# Mutating a minibinder against ribosomal protein uL18

The target is large ribosomal subunit protein uL18 from Candidatus Woesearchaeota archaeon.

Target sequence: MKKTRLSYSRKIKGKTNYKKRLELLKSRKNRLVIRRTNKYIIIQIVSYESDGDKILASVNSKELKKLGWKNSCKNISASYLTGLLLGKKAEDKKLKEAILDLGLQTHIKGSSLYSALKGVVDSGFKVPVSKKVFPPTDRIEGKHISEKISKEFEGLKNKILK

Starting binder: DDEVLDLLDEIKGADEEEAIELFDKALKILYKMADKVDADDEFNDAYDVYEDFYDDEDDDDLRKKAIRLMRRLYILLKRKLAQ

Co-folded model of the target and the binder:
């Protein structure tokens, strides 16, 4: 019996992709989008709309500089703090949950990406995700580089959560 | 003492797990140097490339780029510390 030759088919995959997108539209669940640029992490909550997606909340890690962050704005520590900040903005906008949307080009080994996700989850914003994907806490806190970074991290974390 | 240069040379032949440990050691030294001369941006540029290697540790091009940037950073920091 030849059942494995159908692992890839344009017509079947097209129908499957269309069905999944239709289910997402019916569920009306927001998406959590995490992007990396050359210098920054950008985290957005996006609403599904029939005529185009709408951005409900957005944080750029560049905002951490205004709070006193002096380290890289795309490293693992800044990614976590940006996730926390997004969660706090979501709370102010009464947004409570979303589905993670990593896009087609994202590999799972992105520690900064998952650090940002951990920050969002730790803020109380609900995203279905396995806790096993999160990076080691010591690296998120910057302890692998310096206790000074770790103290700056804790200071910003407290400032954001206050 | 050129401990940073010695670490960077050792990284060239290290397996991925050892390379990460050696990079972390080099970065601890480079961070202390950069902090003394207010060279945060230069440190961050090198560190960001290292994190890309950390996420894809079998990529020799990223390893070589991280080594090159940290070497350039070390030379810059030594020069600034001598002023």

Every structure and binding outcome here is a computed prediction, and none is an experimental measurement.

## Glutamine in place of Tyr47

Would this binder mutation be predicted to mature affinity?

Result: Yes, modelled affinity improves. In the binder's third helix, Tyr47 lies against target Asn75 and Ile145 and hydrogen-bonds to His144. Glutamine keeps only the Asn75 contact but adds a hydrogen bond there, suggesting that a smaller amide suits this polar neighbour. The mutant becomes the incumbent, the design on which further mutations are made.

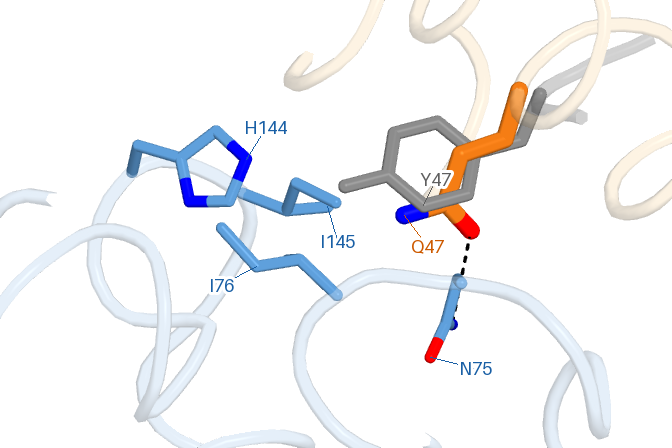
Glutamine (orange) in place of Tyr47 (gray), with target Asn75, His144 and Ile145 (blue). In every panel, a dashed line is a polar contact in that particular model; the description keeps to bonds found in a majority of the models.

## Glutamine in place of Asp52

Does the Gln52 mutant retain, exceed or fall short of the incumbent's predicted binding?

Result: It retains it. This third-helix position loses its salt bridge to target Arg36, and binder Asn44 and Asp48 lose hydrogen bonds to target Ser72. A new salt bridge from Asp48 to target Lys74 may compensate. The incumbent stays.

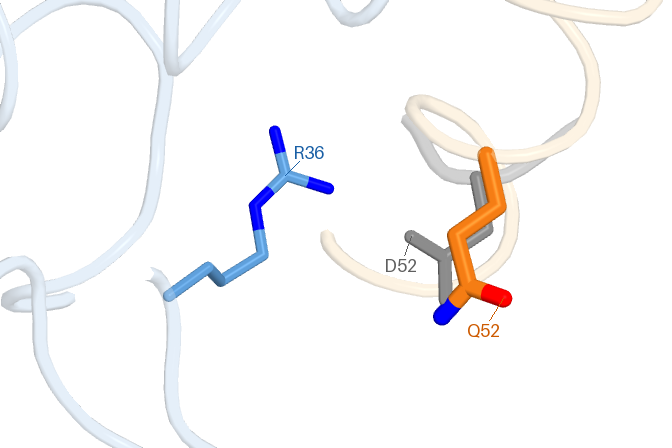
Glutamine in place of Asp52, with target Arg36.

## Alanine in place of Asp40, glutamine in place of Tyr54

What is the predicted binding outcome of these third-helix mutations?

Result: A reduction. Binder Asp40 only grazes target Lys70, and alanine makes no lasting contact. Binder Tyr54 rests against target Ser111 and Arg139, hydrogen-bonding to the latter, whereas glutamine scarcely reaches Arg139. Losing the ring is the likelier cause, though the two effects are not separated.

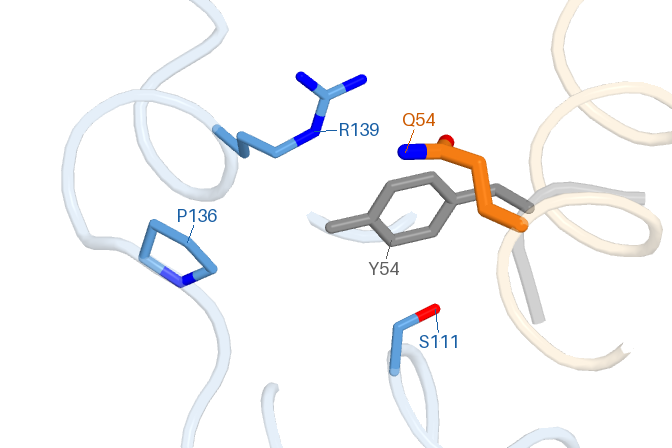
Glutamine in place of Tyr54, with target Ser111, Pro136 and Arg139.

## Leucine in place of Lys80

With Leu80, is modelled binding tightened or loosened?

Result: Seemingly neither. Neither side chain engages the target from this spot in the binder's fourth helix, which probably explains why the lost charge matters little. Lys80 stays.

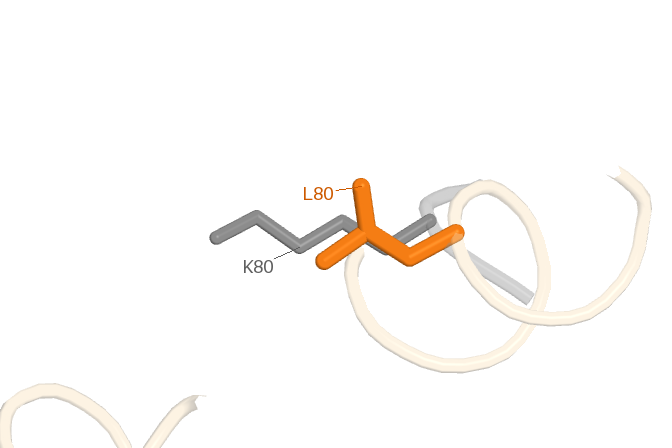
Leucine in place of Lys80, with no target residue near enough to draw.

## Asparagine in place of Asp55

Is the Asn55 mutant expected to be a poorer binder than the incumbent?

Result: Yes, it is predicted to be poorer. Asp55, in the binder's third helix, sits against target Gly110 and Ser111 and hydrogen-bonds to the serine's backbone and side chain. Asparagine loses the packing but keeps those bonds and adds one to Ser112, while binder Asp56 gains a salt bridge to target Lys109. Since the two side chains are similar in shape, the missing negative charge is a plausible cause.

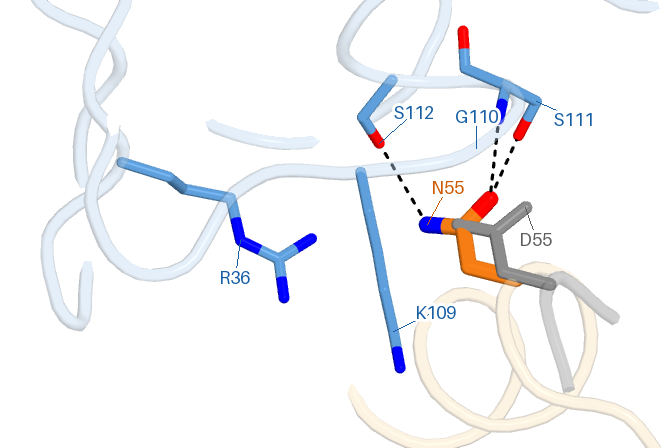
Asparagine in place of Asp55, with target Arg36, Gly110, Ser111 and Ser112.

## Glutamate in place of Leu27 and Gln47, tyrosine in place of Asp35

Is it correct to say that this triple mutant outperforms the incumbent in predicted binding?

Result: Incorrect; it underperforms badly, and no reliable complex emerges. In the incumbent's second helix, Leu27 covers target Ile145 and Asp35 pairs with target Lys148, while third-helix Gln47 bonds to target Asn75. Placing a charge against nonpolar Ile145 could be costly, but no single mutation can be blamed.

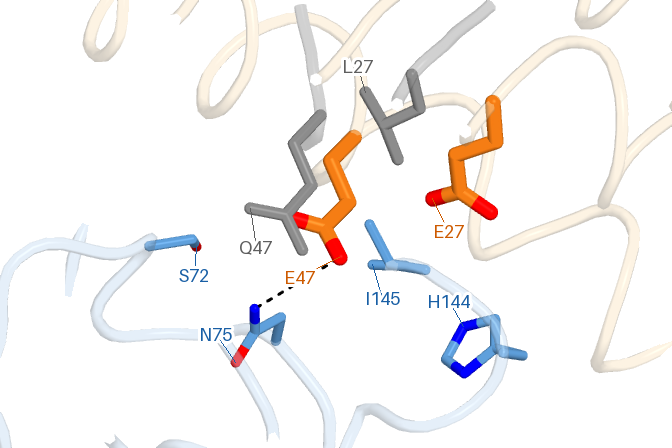
Glutamate in place of Gln47 and Leu27, with target Asn75, His144 and Ile145.

## Arginine in place of Lys28, glutamate in place of Lys36, phenylalanine in place of Tyr50

Would these mutations count as affinity-maturing in the prediction?

Result: Yes, computed affinity rises. In the binder's second helix, Lys28 leans on target His144 and Ile145; arginine keeps the Ile145 contact and hydrogen-bonds to the His144 backbone. Position 36 has no stable contact before or after. In the third helix, Phe50 lacks the hydroxyl that bonded to target Arg139, while Tyr54 gains contact with target Ile76. The new contacts may outweigh that loss, but the credit belongs to the set. All three mutations enter the incumbent.

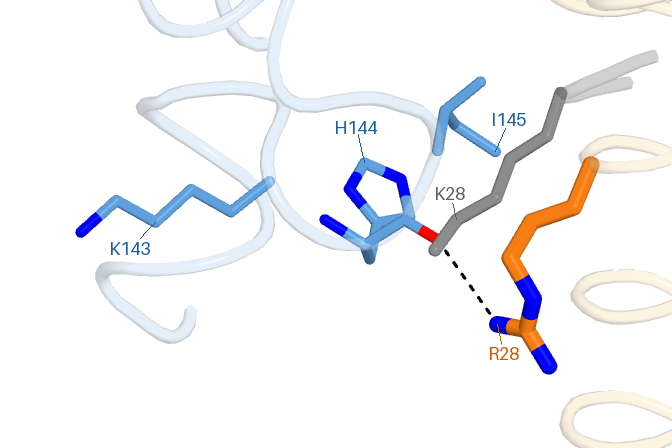
Arginine in place of Lys28, with target Lys143, His144 and Ile145.

## Methionine in place of Asp55

Does the Met55 mutant match, exceed or fall short of the incumbent's modelled binding?

Result: It falls far short. Binder Asp55 fits against target Lys109, Gly110 and Ser111, hydrogen-bonding to the serine. Methionine only skims this area, probably because a long, nonpolar side chain is a poor partner for these hydrogen-bond donors.

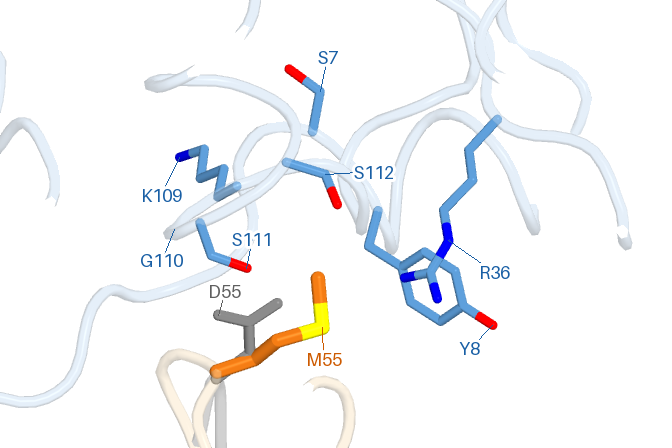
Methionine in place of Asp55, with target Arg36, Lys109, Ser111 and Ser112.

## Serine in place of Asp15, arginine in place of Asp40

What does this pair do to predicted binding?

Result: It brings an improvement. Binder position 15, in a loop, has no persistent target contact either way. In the third helix, where Asp40 merely brushes target Lys70, the longer arginine hydrogen-bonds to target Asn71 and forms a salt bridge with Glu152. These gains plausibly outweigh repulsion from nearby target Lys148, although Ser15 may also contribute. Both mutations are carried forward.

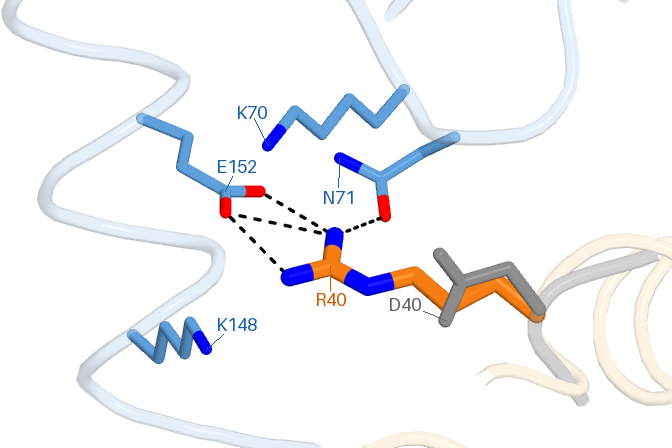
Arginine in place of Asp40, with target Lys70, Asn71, Lys148 and Glu152.

## Arginine in place of Tyr54

Does Arg54 tighten or loosen computed binding?

Result: It loosens it, by the look of it. Binder Tyr54 lies against target Ile76, Ser111 and Arg139. Arginine preserves the first two contacts but puts a positive charge beside Arg139. Repulsion and the missing ring probably cost more than is gained from a new salt bridge between binder Glu16 and target Lys109.

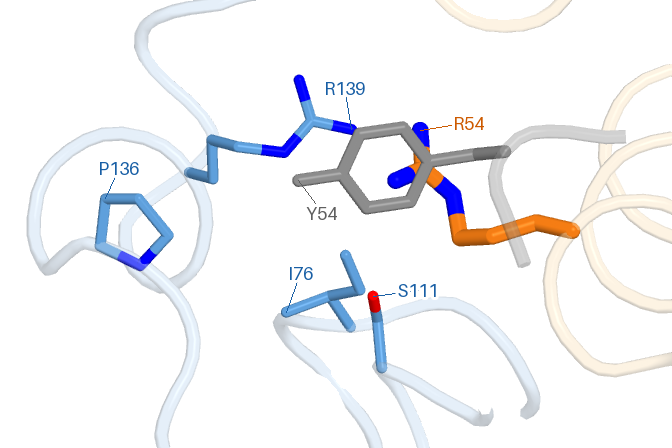
Arginine in place of Tyr54, with target Ile76, Ser111 and Arg139.

## Tryptophan in place of Phe50, leucine in place of Glu51, serine in place of Asp55

Is this third-helix mutant predicted to bind more poorly than the incumbent?

Result: Yes, much more poorly. Tryptophan, like phenylalanine, hardly meets target Arg139. Leucine lies against target Lys74 and Asn75 but cannot reproduce glutamate's hydrogen bond to the Ile76 backbone. Serine turns the salt bridge that Asp55 now makes with target Arg36 into a hydrogen bond and lets go of Ser111. Binder Gln47 also loses its bond to target Asn75, and Tyr54 its packing against Arg139. The damage may be cumulative.

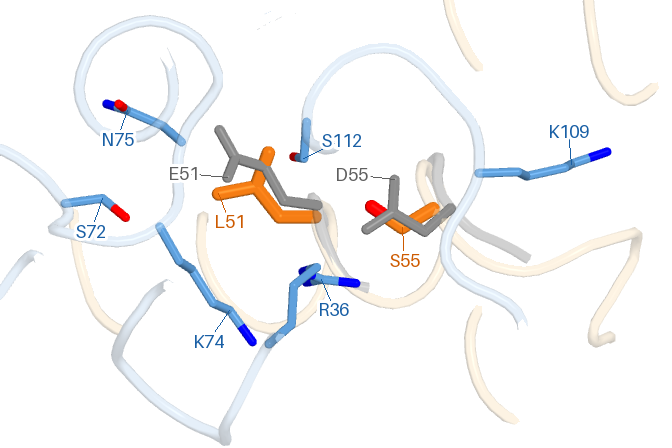
Serine in place of Asp55 and leucine in place of Glu51, with the old binder overlaid on the new pose beside target Arg36, Lys74 and Asn75.

## Proline in place of Asp35, glutamine in place of Tyr54

Is it fair to say that this mutant beats the incumbent in modelled binding?

Result: No; it does far worse. Binder Pro35 loses the salt bridge to target Lys148 and may distort the second helix, as proline lacks a backbone amide hydrogen. Gln54 hydrogen-bonds to target Arg139 but gives up tyrosine's broad packing. The bond from binder Gln47 to target Asn75 also disappears. Either mutation could contribute.

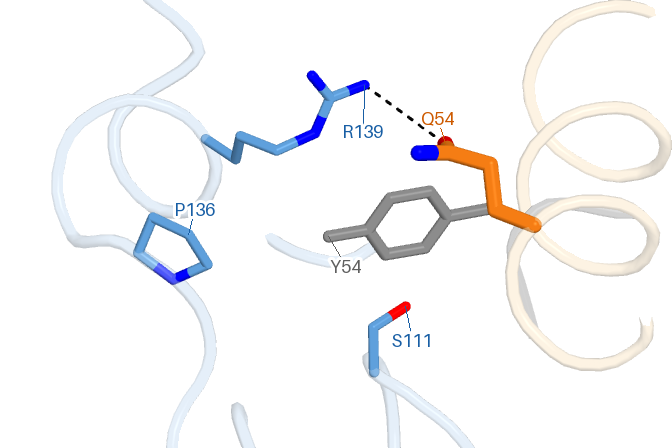
Glutamine in place of Tyr54, with target Ser111, Pro136 and Arg139.

## Isoleucine in place of Tyr31 and Asp48, threonine in place of Asn44

Would this combination be expected to mature affinity?

Result: No, predicted affinity erodes sharply, and the binder cannot be placed with confidence. The incumbent's second-helix Tyr31 covers target Ile145, Ser146 and Ile149. In its third helix, Asn44 hydrogen-bonds to the target backbone at Lys70 and Ser72, and Asp48 to the Ser72 side chain. The β-branched replacements may disrupt these contacts or strain the helices, but their separate effects are unknown.

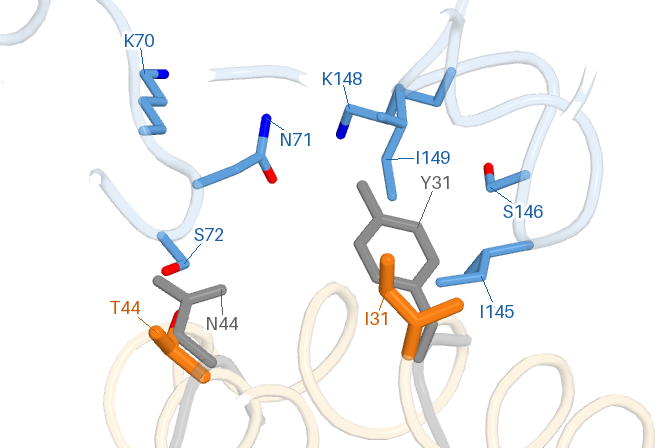
Isoleucine in place of Tyr31 and threonine in place of Asn44, overlaid on the earlier pose beside target Lys70, Ser72, Ile145 and Ile149.

## Serine in place of Tyr31, isoleucine in place of Asp55

Does this mutant keep, surpass or fall short of the incumbent's predicted binding?

Result: It falls short by a wide margin. The binder's small Ser31 only grazes target Ile145, Ser146 and Ile149, which tyrosine covers. Ile55 touches target Arg36 and Ser111 without aspartate's salt bridge or hydrogen bonds. Both losses could matter.

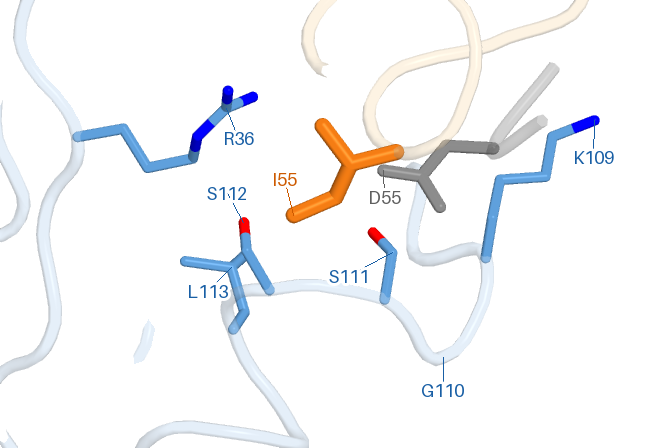
Isoleucine in place of Asp55, with target Arg36, Gly110 and Ser111.

## Glutamate in place of Tyr31, tyrosine in place of Phe43

What is the computed binding outcome of these mutations?

Result: A large reduction. Binder Glu31 still meets target Ile145 and Ile149 but loses Ser146. In the third helix, Phe43 rests on target Ile145, whereas tyrosine only skims the two isoleucines. Both mutations add polarity at a nonpolar patch, a likely reason for the loss.

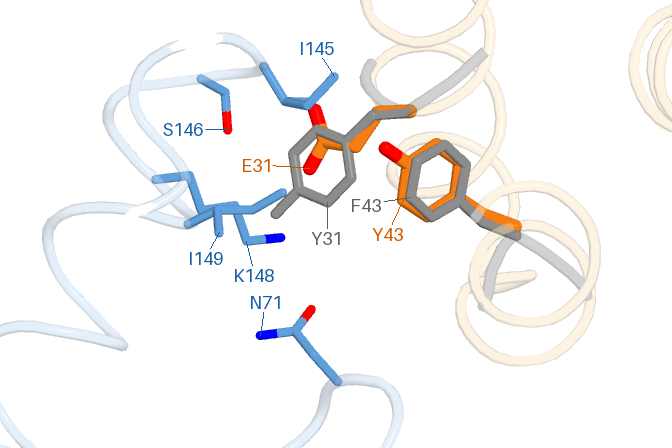
Glutamate in place of Tyr31 and tyrosine in place of Phe43, with target Ile145, Ser146 and Ile149.

## Tyrosine in place of Asp35

With Tyr35 alone, is predicted binding tightened or loosened?

Result: Loosened, it appears. Tyrosine still lies against target Lys148 but cannot form aspartate's salt bridge. That pairing seems valuable, since the mutant fares worse even though binder Gln47 gains packing against target Asn75 and binder Arg40 no longer sits near Lys148's like charge.

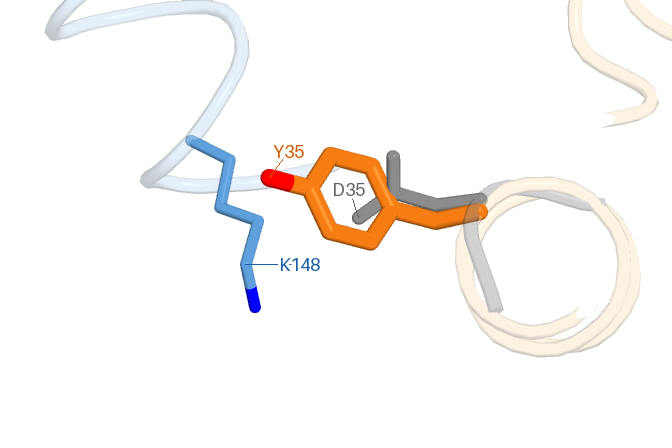
Tyrosine in place of Asp35, with target Lys148.

## Valine in place of Ile20, glutamine in place of Asp24, phenylalanine in place of Asp55

Is this mutant modelled as a poorer binder than the incumbent?

Result: Yes, far poorer, with no trustworthy bound arrangement. In the incumbent's second helix, Ile20 brushes target Arg139 and Asp24 forms a salt bridge with it. The mutant removes that charge along with Asp55's, which pairs with target Arg36. The other position 55 mutants make phenylalanine a strong suspect, though it is not tested alone.

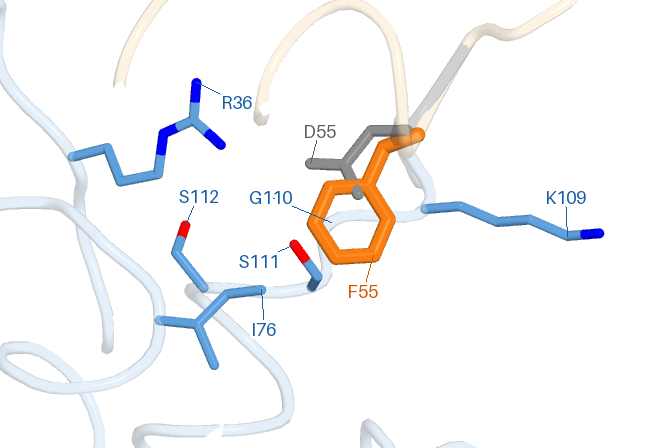
Phenylalanine in place of Asp55, overlaid on the earlier pose beside target Arg36, Gly110 and Ser111.

## Which design comes out best?

The last incumbent carries Ser15, Arg28, Glu36, Arg40, Gln47 and Phe50. It is predicted to bind far better than the starting design, with a confidently modelled interface.

Final binder: DDEVLDLLDEIKGASEEEAIELFDKALRILYKMADEVDARDEFNDAQDVFEDFYDDEDDDDLRKKAIRLMRRLYILLKRKLAQ

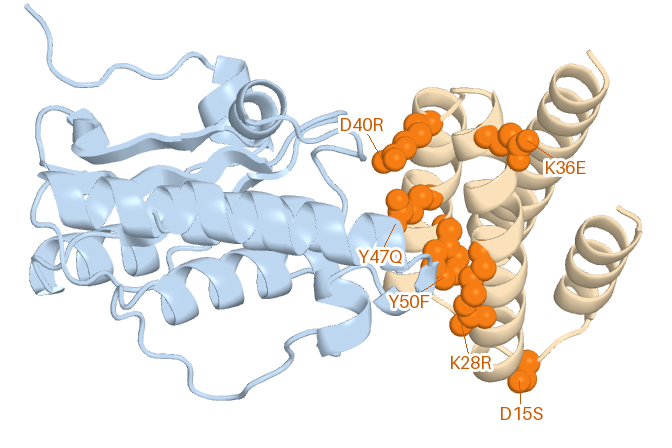
The final complex, with the target pale blue, the binder pale orange and the mutated side chains as orange spheres.

## What does this target want from a binder?

The predictions most clearly favor aspartate at binder position 55, where a short, negative side chain meets target Arg36 and Ser111. Even asparagine falls short. They also favor Asp35 opposite target Lys148, Gln47 beside target Asn75, and the Tyr54 ring against target Ile76 and Arg139.

Combined mutations give less direct support to binder Arg28 and Arg40, which reach the target's His144 backbone and Glu152 respectively. The same holds for the binder's hydrophobic Leu27, Tyr31 and Phe43 around target Ile145, and for its polar Asp24, Asn44, Asp48 and Glu51. Binder positions 52 and 80 each tolerate the one mutation tried.

The predictions discourage removing the charge at binder position 35 or 55, setting a positive charge beside target Arg139 and, more tentatively, bringing small or charged side chains against the target's Ile145 and Ile149 patch.